# A minibinder for S-adenosylmethionine decarboxylase

A methionine on a β-strand, neighboured by histidines and a lysine, marks this site on S-adenosylmethionine decarboxylase from Actinomycetaceae. The binder is a helical protein of 91 residues. All structures and binding effects described here are inferred by computation, and none has been measured.

Target sequence: MFTYQSLVFKVHGASHDLLNARATVENTLRSIARQAGLHVVDSVTHLFSPQGISAALLLSESHVAMHTWPEEGGGYITLTTCKPVDEQNVERIEEAIRTAFHAMKVTRKTVDV

Starting binder: GLSEKEKKEEVLKMMEAYGFSEEELAPLREAEDYKDFVKKLAEKMYNDPEFRKKVQKIADEEDEEKVERFFKYYYAFNKYVEEKEKEEEEQ

In silico complex, binder last:
């Protein structure tokens, strides 16, 4: 029986400035929620000194969050859903992340719970 | 771990397997050290969009582990772009 899905997207070789851009991080998370068909109810963003962003969207029954390390050119995004995201939407989400941060590659792991 | 020379050779072999020409690779082989190799690769990616597309094809087709070394090259490329954009705005 399958009721939840957790996806982790790792971002590699990305732009320092985009990984440290609040608007880029927040807009990407909202785009992921929309593409997954999930409703945003609240959000939080923390800007670290000298750099780095942690942001999360609280969704009706789940969440999506990102943590960046601009100095490493990387970060990761976690998406937990109350229903599976079909593979076409997962691929669109991966491409959206890759293009948003000018990343060389985005990799994913999926856990069905 | 691999030495810097071995890391450079590994990358060049993968690029050869993806059909990069010797004309494209020769300047990279002449790099003085690994830092210079990374810089030359980033500069080539910036100045030659078709070269960059071929590097992206490697990233698209290979596992994370196989292309791990390329992540630093893309980071360097992105920093090079950012520096060039800032210079152009100031001039």
């Amino acid at each position: 029986m399958f009721t939840y899905q957790s996806l982790v997207f790792k971002v590699h070789g990305a732009s320092h400035d985009l990984l440290n851009a609040r608007a880029t991080v927040e807009n990407t998370l909202r785009s992921i929620a929309r593409q997954a068909g999930l409703h945003v109810v609240d959000s939080v963003t923390h800007l670290f000194s000298p750099q780095g962003i942690s942001a999360a969207l609280l969704l009706s029954e789940s969440h999506v969050a990102m943590h960046t390390w601009p100095e490493e050119g990387g970060g990761y995004i976690t998406l937990t859903t109350c229903k599976p995201v079909d593979e076409q939407n997962v691929e669109r989400i991966e491409e959206a992340i890759r293009t948003a941060f000018h990343a060389m590659k985005v990799t994913r792991k999926t856990v069905d719970v | 771990g691999l030495s810097e020379k071995e890391k450079k050779e590994e990358v060049l072999k993968m690029m050869e397997a993806y059909g990069f020409s010797e004309e494209e690779l020769a300047p990279l082989r002449e790099a003085e050290d690994y830092k210079d190799f990374v810089k030359k690769l980033a500069e080539k990616m910036y100045n030659d969009p078709e070269f960059r597309k071929k590097v992206q094809k490697i990233a698209d087709e290979e596992d994370e582990e196989k292309v791990e070394r390329f992540f630093k090259y893309y980071y360097a490329f992105n920093k090079y772009v950012e520096e060039k954009e800032k210079e152009e705005e100031e001039q």

In the starting model, the binder's fourth and fifth helices gather around that methionine, the target's Met104. Every substitution below is made in the binder, and each variant is compared with the running best, initially the starting design.

1. The variant with lysine in place of Asn78 is predicted to bind less strongly than the running best. From the fifth helix, Asn78 hydrogen-bonds to the backbone of the target's Gly13 and His102 and rests against its Ser15. The variant has no reliable placement on the target, perhaps because a long, charged chain cannot reproduce the short amide's bridge between two loops.

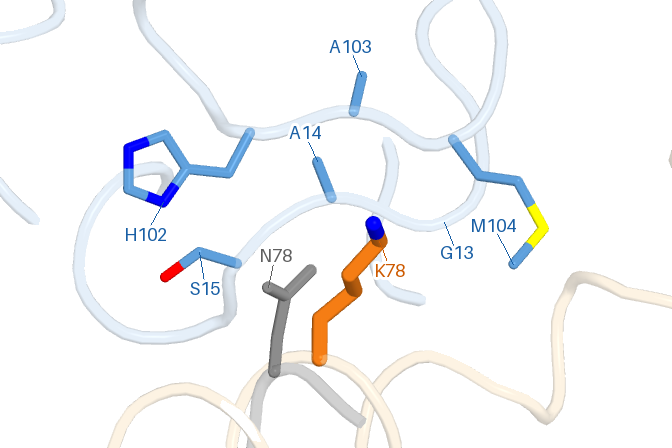
Lysine in place of Asn78 near the target's Gly13, Ser15 and His102, with the old side chain gray, the new one orange and target residues blue. The close-ups each come from a single predicted structure, whose polar contacts are dashed; the text counts only contacts that most of the models share.

2. With phenylalanine in place of Tyr74, predicted binding is worse than that of the running best. This fifth-helix tyrosine lies against the target's Gly13 and Met104, and without its hydroxyl the docking becomes uncertain. The hydroxyl has no identified hydrogen bond to the target, so the contacts leave the loss unexplained.

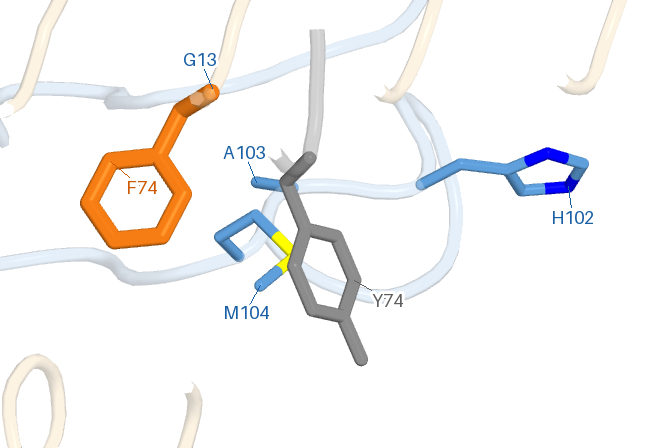
Phenylalanine in place of Tyr74, with the target's Gly13 and Met104.

3. Glycine in place of Glu82 is, in a word, worse in predicted binding. Glu82, farther along the same helix, hydrogen-bonds to the target's Ser15 and touches its Asp17 despite their like charges. The variant finds no dependable pose. Losing the hydrogen bond and loosening the helix probably outweigh any relief from repulsion.

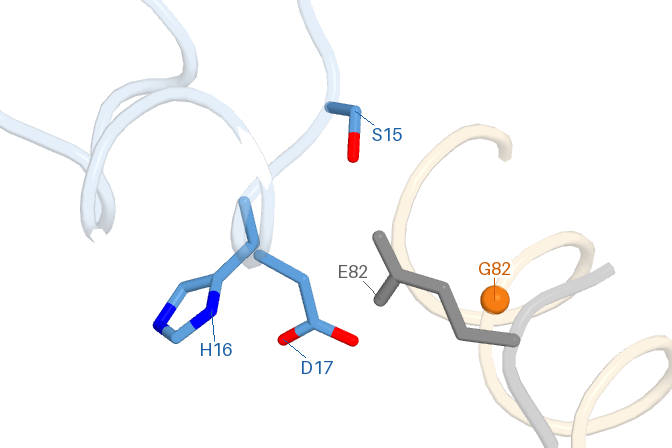
Glycine in place of Glu82, with the target's Ser15, His16 and Asp17.

4. For arginine in place of Phe71, the prediction is a loss of affinity. The fifth-helix ring sits against the target's His12, Met104 and Lys105, whereas the arginine variant cannot be placed with assurance. A flexible cation is plausibly a poor replacement for a flat, nonpolar surface, especially beside a lysine.

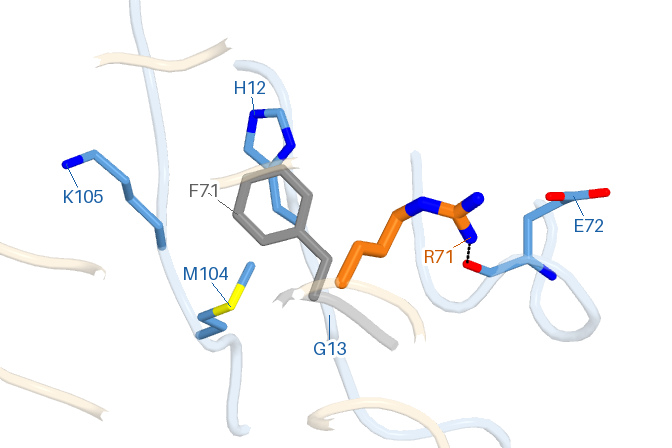
Arginine in place of Phe71, with the target's His12, Met104 and Lys105.

5. The variant with leucine in place of Phe70 and proline in place of Asn78 is expected to bind less strongly than the running best, and its position is unresolved. Phe70, also on the fifth helix, covers part of the target's Met104. Leucine reshapes that contact, while proline removes the bridging amide and tends to kink helices. Either could be responsible.

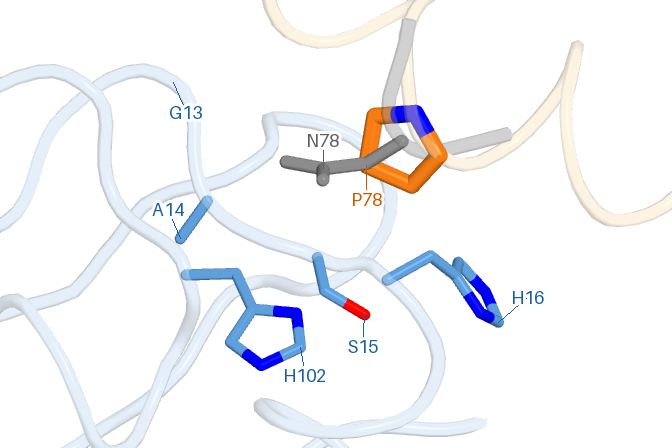
Proline in place of Asn78, overlaid on the earlier design's pose near the target's Gly13, Ser15 and His102.

6. With serine in place of Glu62, tryptophan in place of Tyr75 and tyrosine in place of Glu82, modelled binding is worse. The backbone of Glu62, in a loop, hydrogen-bonds to the target's Lys105. Tyr75, on the fifth helix, touches the target's His16 and Gly73 and hydrogen-bonds to its Pro70 backbone. No clear pose emerges. The larger rings may fit poorly, but the three effects cannot be separated.

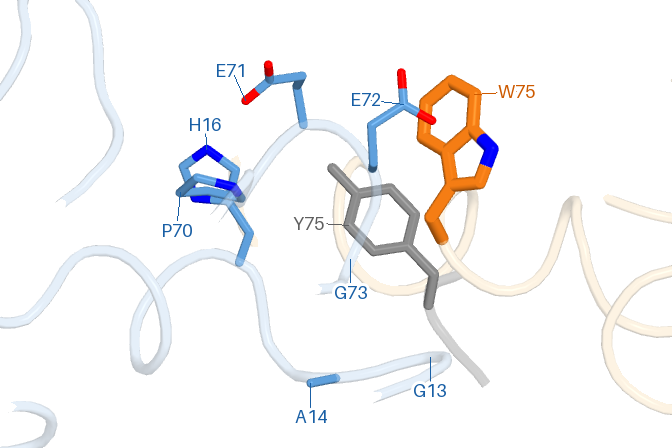
Tryptophan in place of Tyr75, with the target's His16, Pro70 and Gly73.

7. Tyrosine in place of Phe70 can be summed up as worse for predicted binding. A single added hydroxyl leaves the complex ill defined. The phenyl ring's contact with the target's Met104 is nonpolar, and this spot may offer a hydroxyl neither room nor a partner.

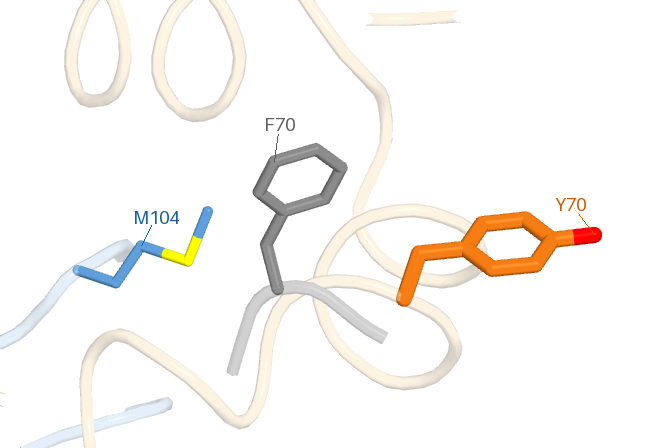
Tyrosine in place of Phe70, overlaid on the earlier design's pose beside the target's Met104.

8. For phenylalanine in place of Tyr80, the prediction is a gain of affinity. Neither ring at this fifth-helix position keeps in contact with the target, so the contacts do not explain the gain, although better packing within the binder is possible. The variant becomes the running best.

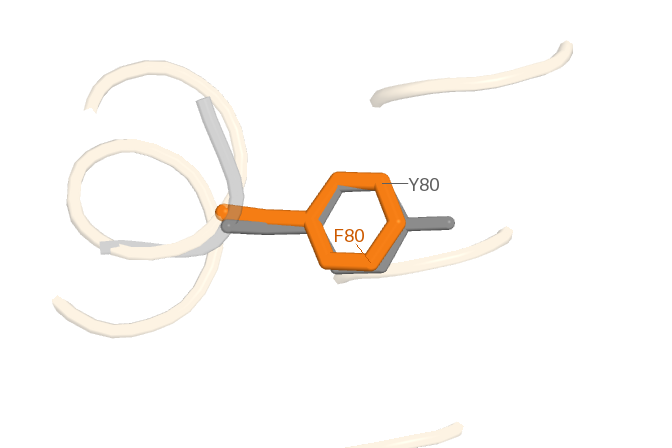
Phenylalanine in place of Tyr80, with no target residue close enough to draw.

9. The variant with arginine in place of Lys54 is predicted to bind less strongly than the running best. This fourth-helix lysine has no lasting contact with the target, and arginine keeps its charge. The docking nevertheless becomes doubtful, for no reason the contacts reveal.

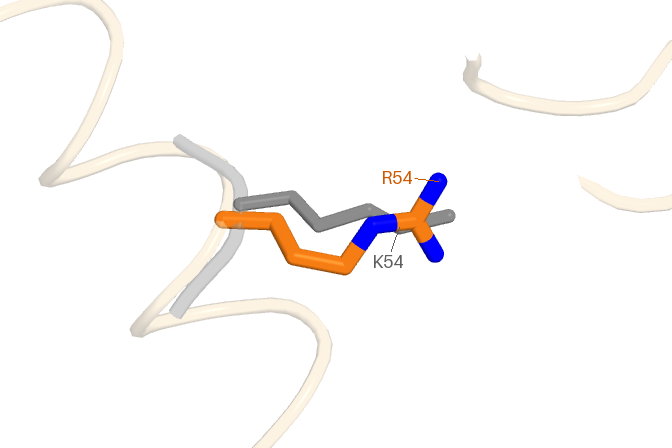
Arginine in place of Lys54, with no target residue nearby.

10. With arginine in place of both Ala59 and Lys86, predicted binding is far worse, and no convincing pose remains. Ala59, on the fourth helix, nestles against the target's Met104, and its backbone hydrogen-bonds to the target's Lys105. In the running best, Lys86 on the fifth helix forms a salt bridge with the target's Asp17. Arginine could preserve that pairing, so crowding at position 59 is the likelier, though unproven, cause.

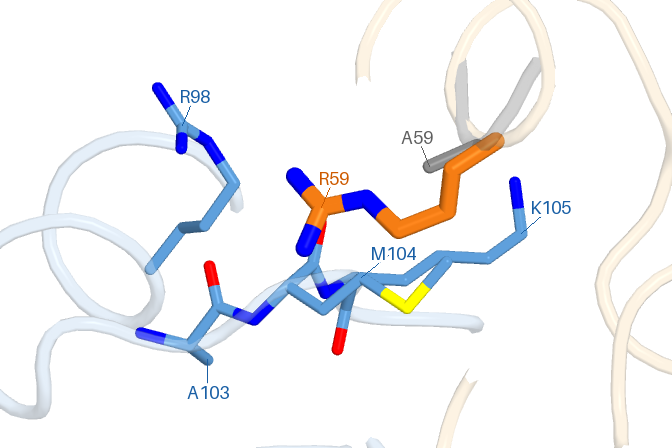
Arginine in place of Ala59, overlaid on the earlier design's pose near the target's Met104 and Lys105.

11. Leucine in place of Val67 together with alanine in place of Tyr73 is, in short, far better in predicted binding. Both lie on the fifth helix. Position 67 only grazes the target's Lys105 before and after, and position 73 holds no persistent contact. Both new residues favor helices and may steady this one, but the contacts cannot account for the gain or apportion it. The pair joins Phe80 in the running best.

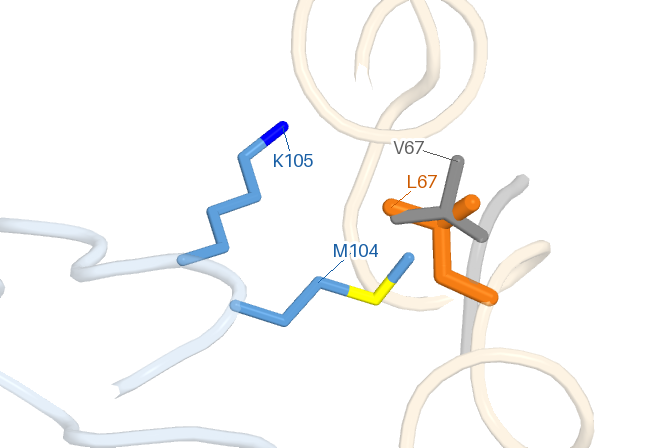
Leucine in place of Val67, with the target's Met104 and Lys105.

12. For glutamate in place of Gln56, the prediction is a large loss of affinity. The fourth-helix glutamine hydrogen-bonds to the backbone of the target's Met104, while glutamate makes no sustained contact. The binder's Leu67 now leans on the target's Lys105, but the backbone bond from the binder's Glu62 to that lysine disappears. An amide can donate a hydrogen bond and a carboxylate cannot, which probably explains the loss.

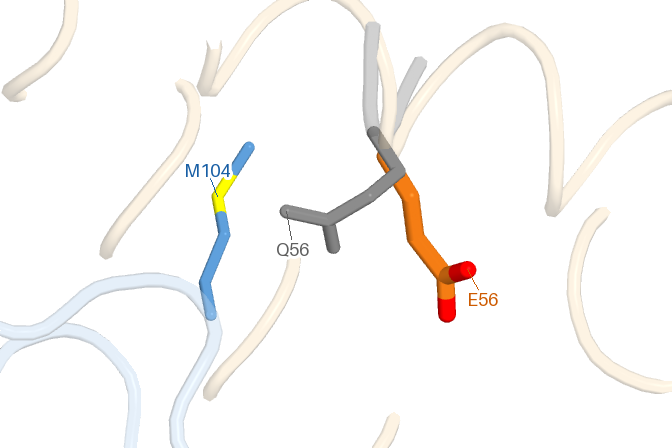
Glutamate in place of Gln56, with the target's Met104.

13. The variant with leucine in place of Phe71 and tyrosine in place of Glu82 is expected to bind far less strongly than the running best, and it lacks a trustworthy pose. Leucine offers less surface to the target's His12, Met104 and Lys105, and tyrosine puts a bulky ring where a carboxylate bonded to the target's Ser15. Both may contribute.

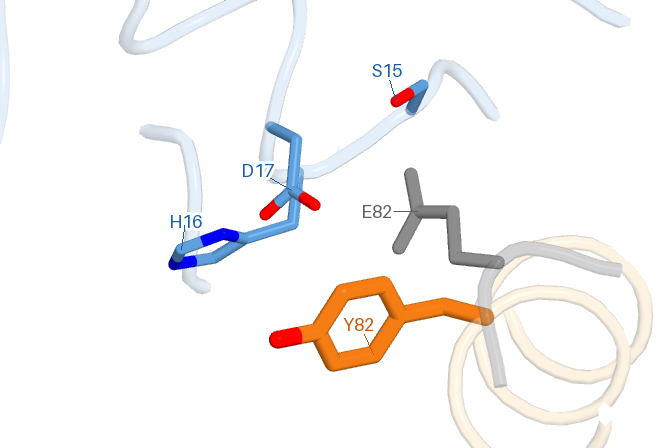
Tyrosine in place of Glu82, overlaid on the earlier design's pose near the target's Ser15 and Asp17.

14. With lysine in place of Ala59, aspartate in place of Phe70 and arginine in place of Tyr74, computed binding is far worse. All three original residues press on the target's Met104, and the variant has no settled position. Surrounding a nonpolar side chain with charges is presumably costly, though no single substitution can be blamed.

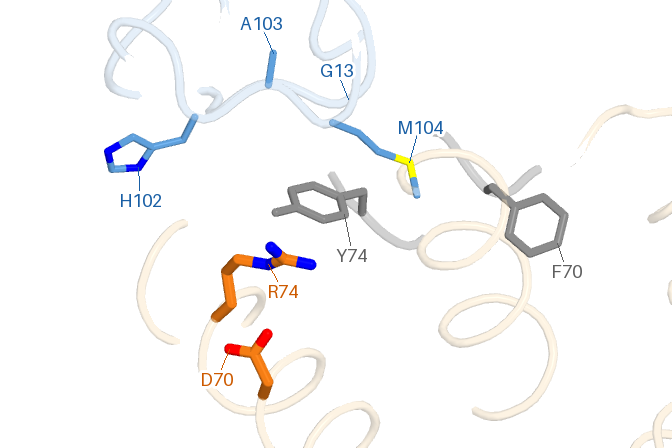
Arginine in place of Tyr74 and aspartate in place of Phe70, overlaid on the earlier design's pose near the target's Met104.

15. Histidine in place of Phe70, phenylalanine in place of Tyr75 and leucine in place of Asn78 add up to far worse predicted binding. The first makes the contact with the target's Met104 more polar. The others remove groups suited to bonding with the target's backbone, at Pro70 for the tyrosine and at Gly13 and His102 for the asparagine. Any of these mismatches could underlie the uncertain docking.

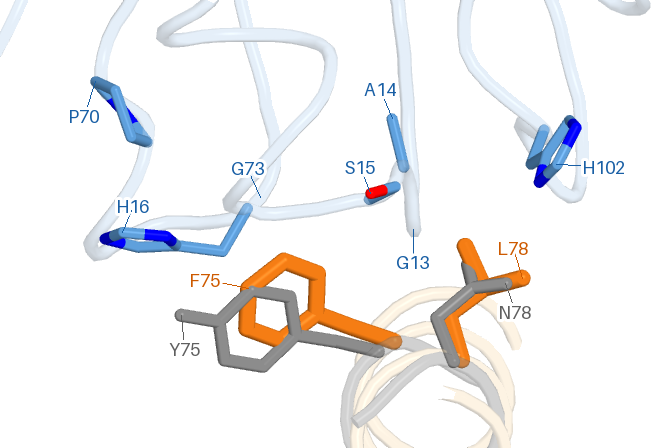
Phenylalanine in place of Tyr75 and leucine in place of Asn78, overlaid on the earlier design's pose near the target's Gly13, Pro70 and His102.

16. For glutamate in place of Lys79, the prediction is a large loss of affinity. This fifth-helix lysine has no regular partner on the target, yet the variant cannot be reliably docked. The contacts give no explanation, although longer-range repulsion from the target's Asp17, Glu71 and Glu72 is conceivable.

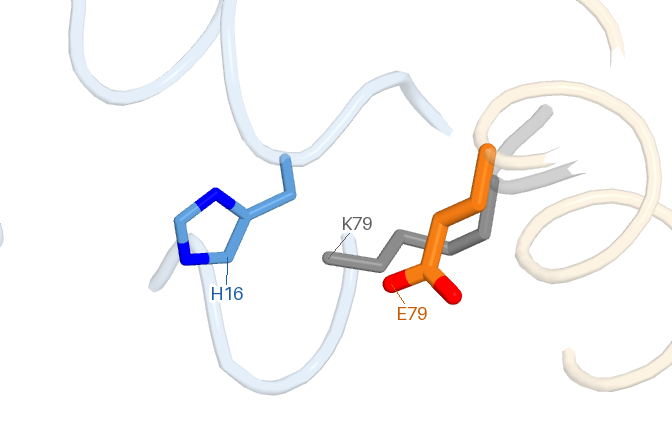
Glutamate in place of Lys79, with the target's His16.

17. The variant with lysine in place of both Ala17 and Glu43, and arginine in place of Lys54, is predicted to bind more strongly than the running best. These positions, on the first, third and fourth helices, make no stable target contact before or after. The added positive charge might help at a distance. Since Arg54 alone fared worse in an earlier background, the credit belongs only to the set. All three are carried forward.

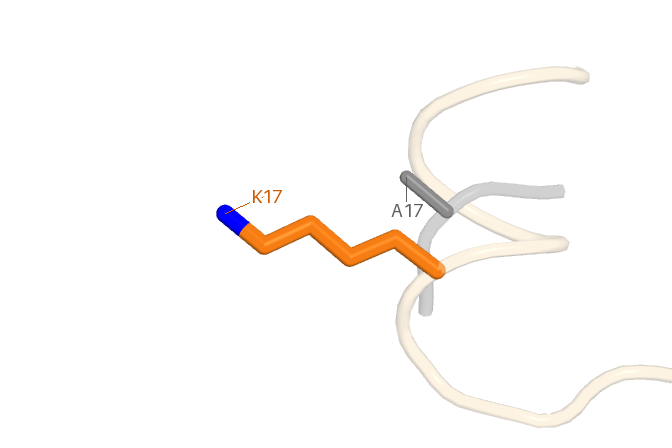
Lysine in place of the binder's Ala17, with no target residue close enough to draw.

18. With leucine in place of both Met15 and Phe71, and arginine in place of Tyr75, predicted binding is far worse, and the pose is indeterminate. Met15, on the first helix, has no consistent target contact. Tyr75 by now touches the target's His16, Glu72 and Gly73 and bonds to the backbone of its Pro70 and Glu71. Removing the rings at 71 and 75 together probably costs more than arginine could gain from the nearby acids.

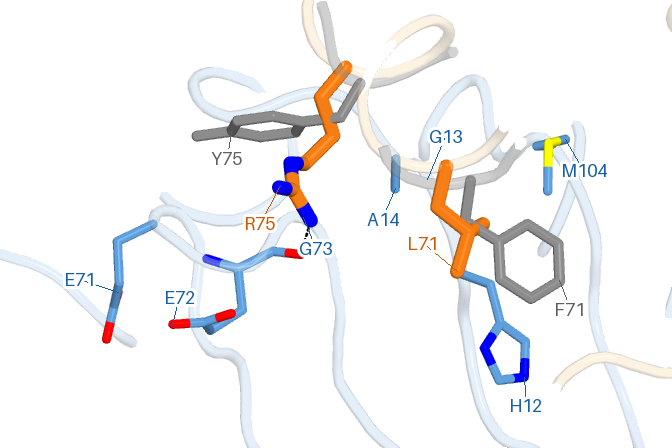
Arginine in place of Tyr75 and leucine in place of Phe71, with the target's His12, Glu71, Glu72 and Met104.

19. Glutamate in place of Gln56, tyrosine in place of Phe71 and alanine in place of Val81 are, taken together, worse in predicted binding. Tyr71 keeps the ring's contacts, and position 81 on the fifth helix remains uninvolved. Glu56 merely brushes the target's Met104, without the backbone bond. The binder's Glu62 loses its bond to the target's Lys105, and the binder's Glu64 parts from the target's Lys10 and His12. The resemblance to variant 12 points toward Glu56, without clearing the other two.

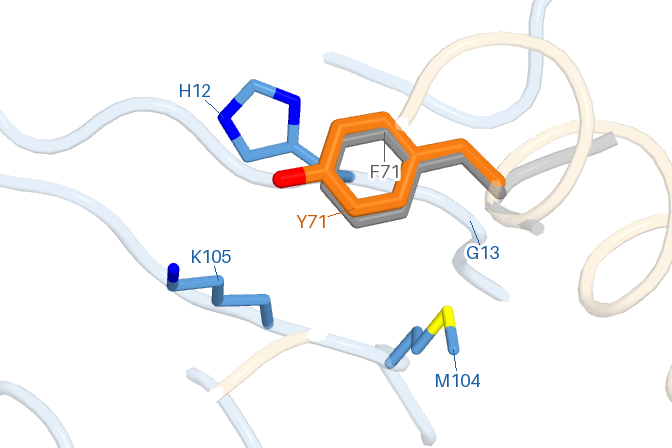
Tyrosine in place of Phe71, with the target's His12, Met104 and Lys105.

The overall best is variant 17, predicted to bind far better than the starting design. It carries Lys17, Lys43, Arg54, Leu67, Ala73 and Phe80, and its modelled interface is well defined.

Final binder: GLSEKEKKEEVLKMMEKYGFSEEELAPLREAEDYKDFVKKLAKKMYNDPEFRKRVQKIADEEDEEKLERFFKAYYAFNKFVEEKEKEEEEQ

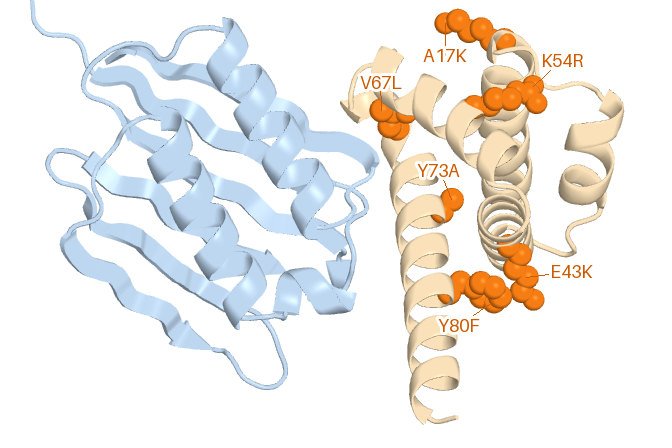
The final complex, with the target pale blue, the binder pale orange and side chains that differ from the start as orange spheres.

The predictions favor a binder that surrounds the target's Met104 with a small residue, Ala59, and the rings of Phe70, Phe71 and Tyr74. Even the hydroxyls appear to matter, with phenylalanine preferred at 70 and tyrosine at 74. The amides of Gln56 and Asn78 and the phenol of Tyr75 suit the target's exposed backbone, while the binder's own backbone at 59 and 62 holds the target's Lys105. At the rim, the binder's Glu82 bonds to the target's Ser15, and the binder's Glu64, Lys72 and Lys86 pair with the target's Lys10, Glu72 and Asp17, respectively.

The models disfavor new charges around the target's Met104, loss of the backbone-binding groups, glycine at binder position 82 and glutamate at 56 or 79. The evidence at 59 and 75 comes only from combined substitutions. Every predicted gain comes from positions with little or no target contact, so the predictions favor preserving the contacting side chains and varying the helices that support them.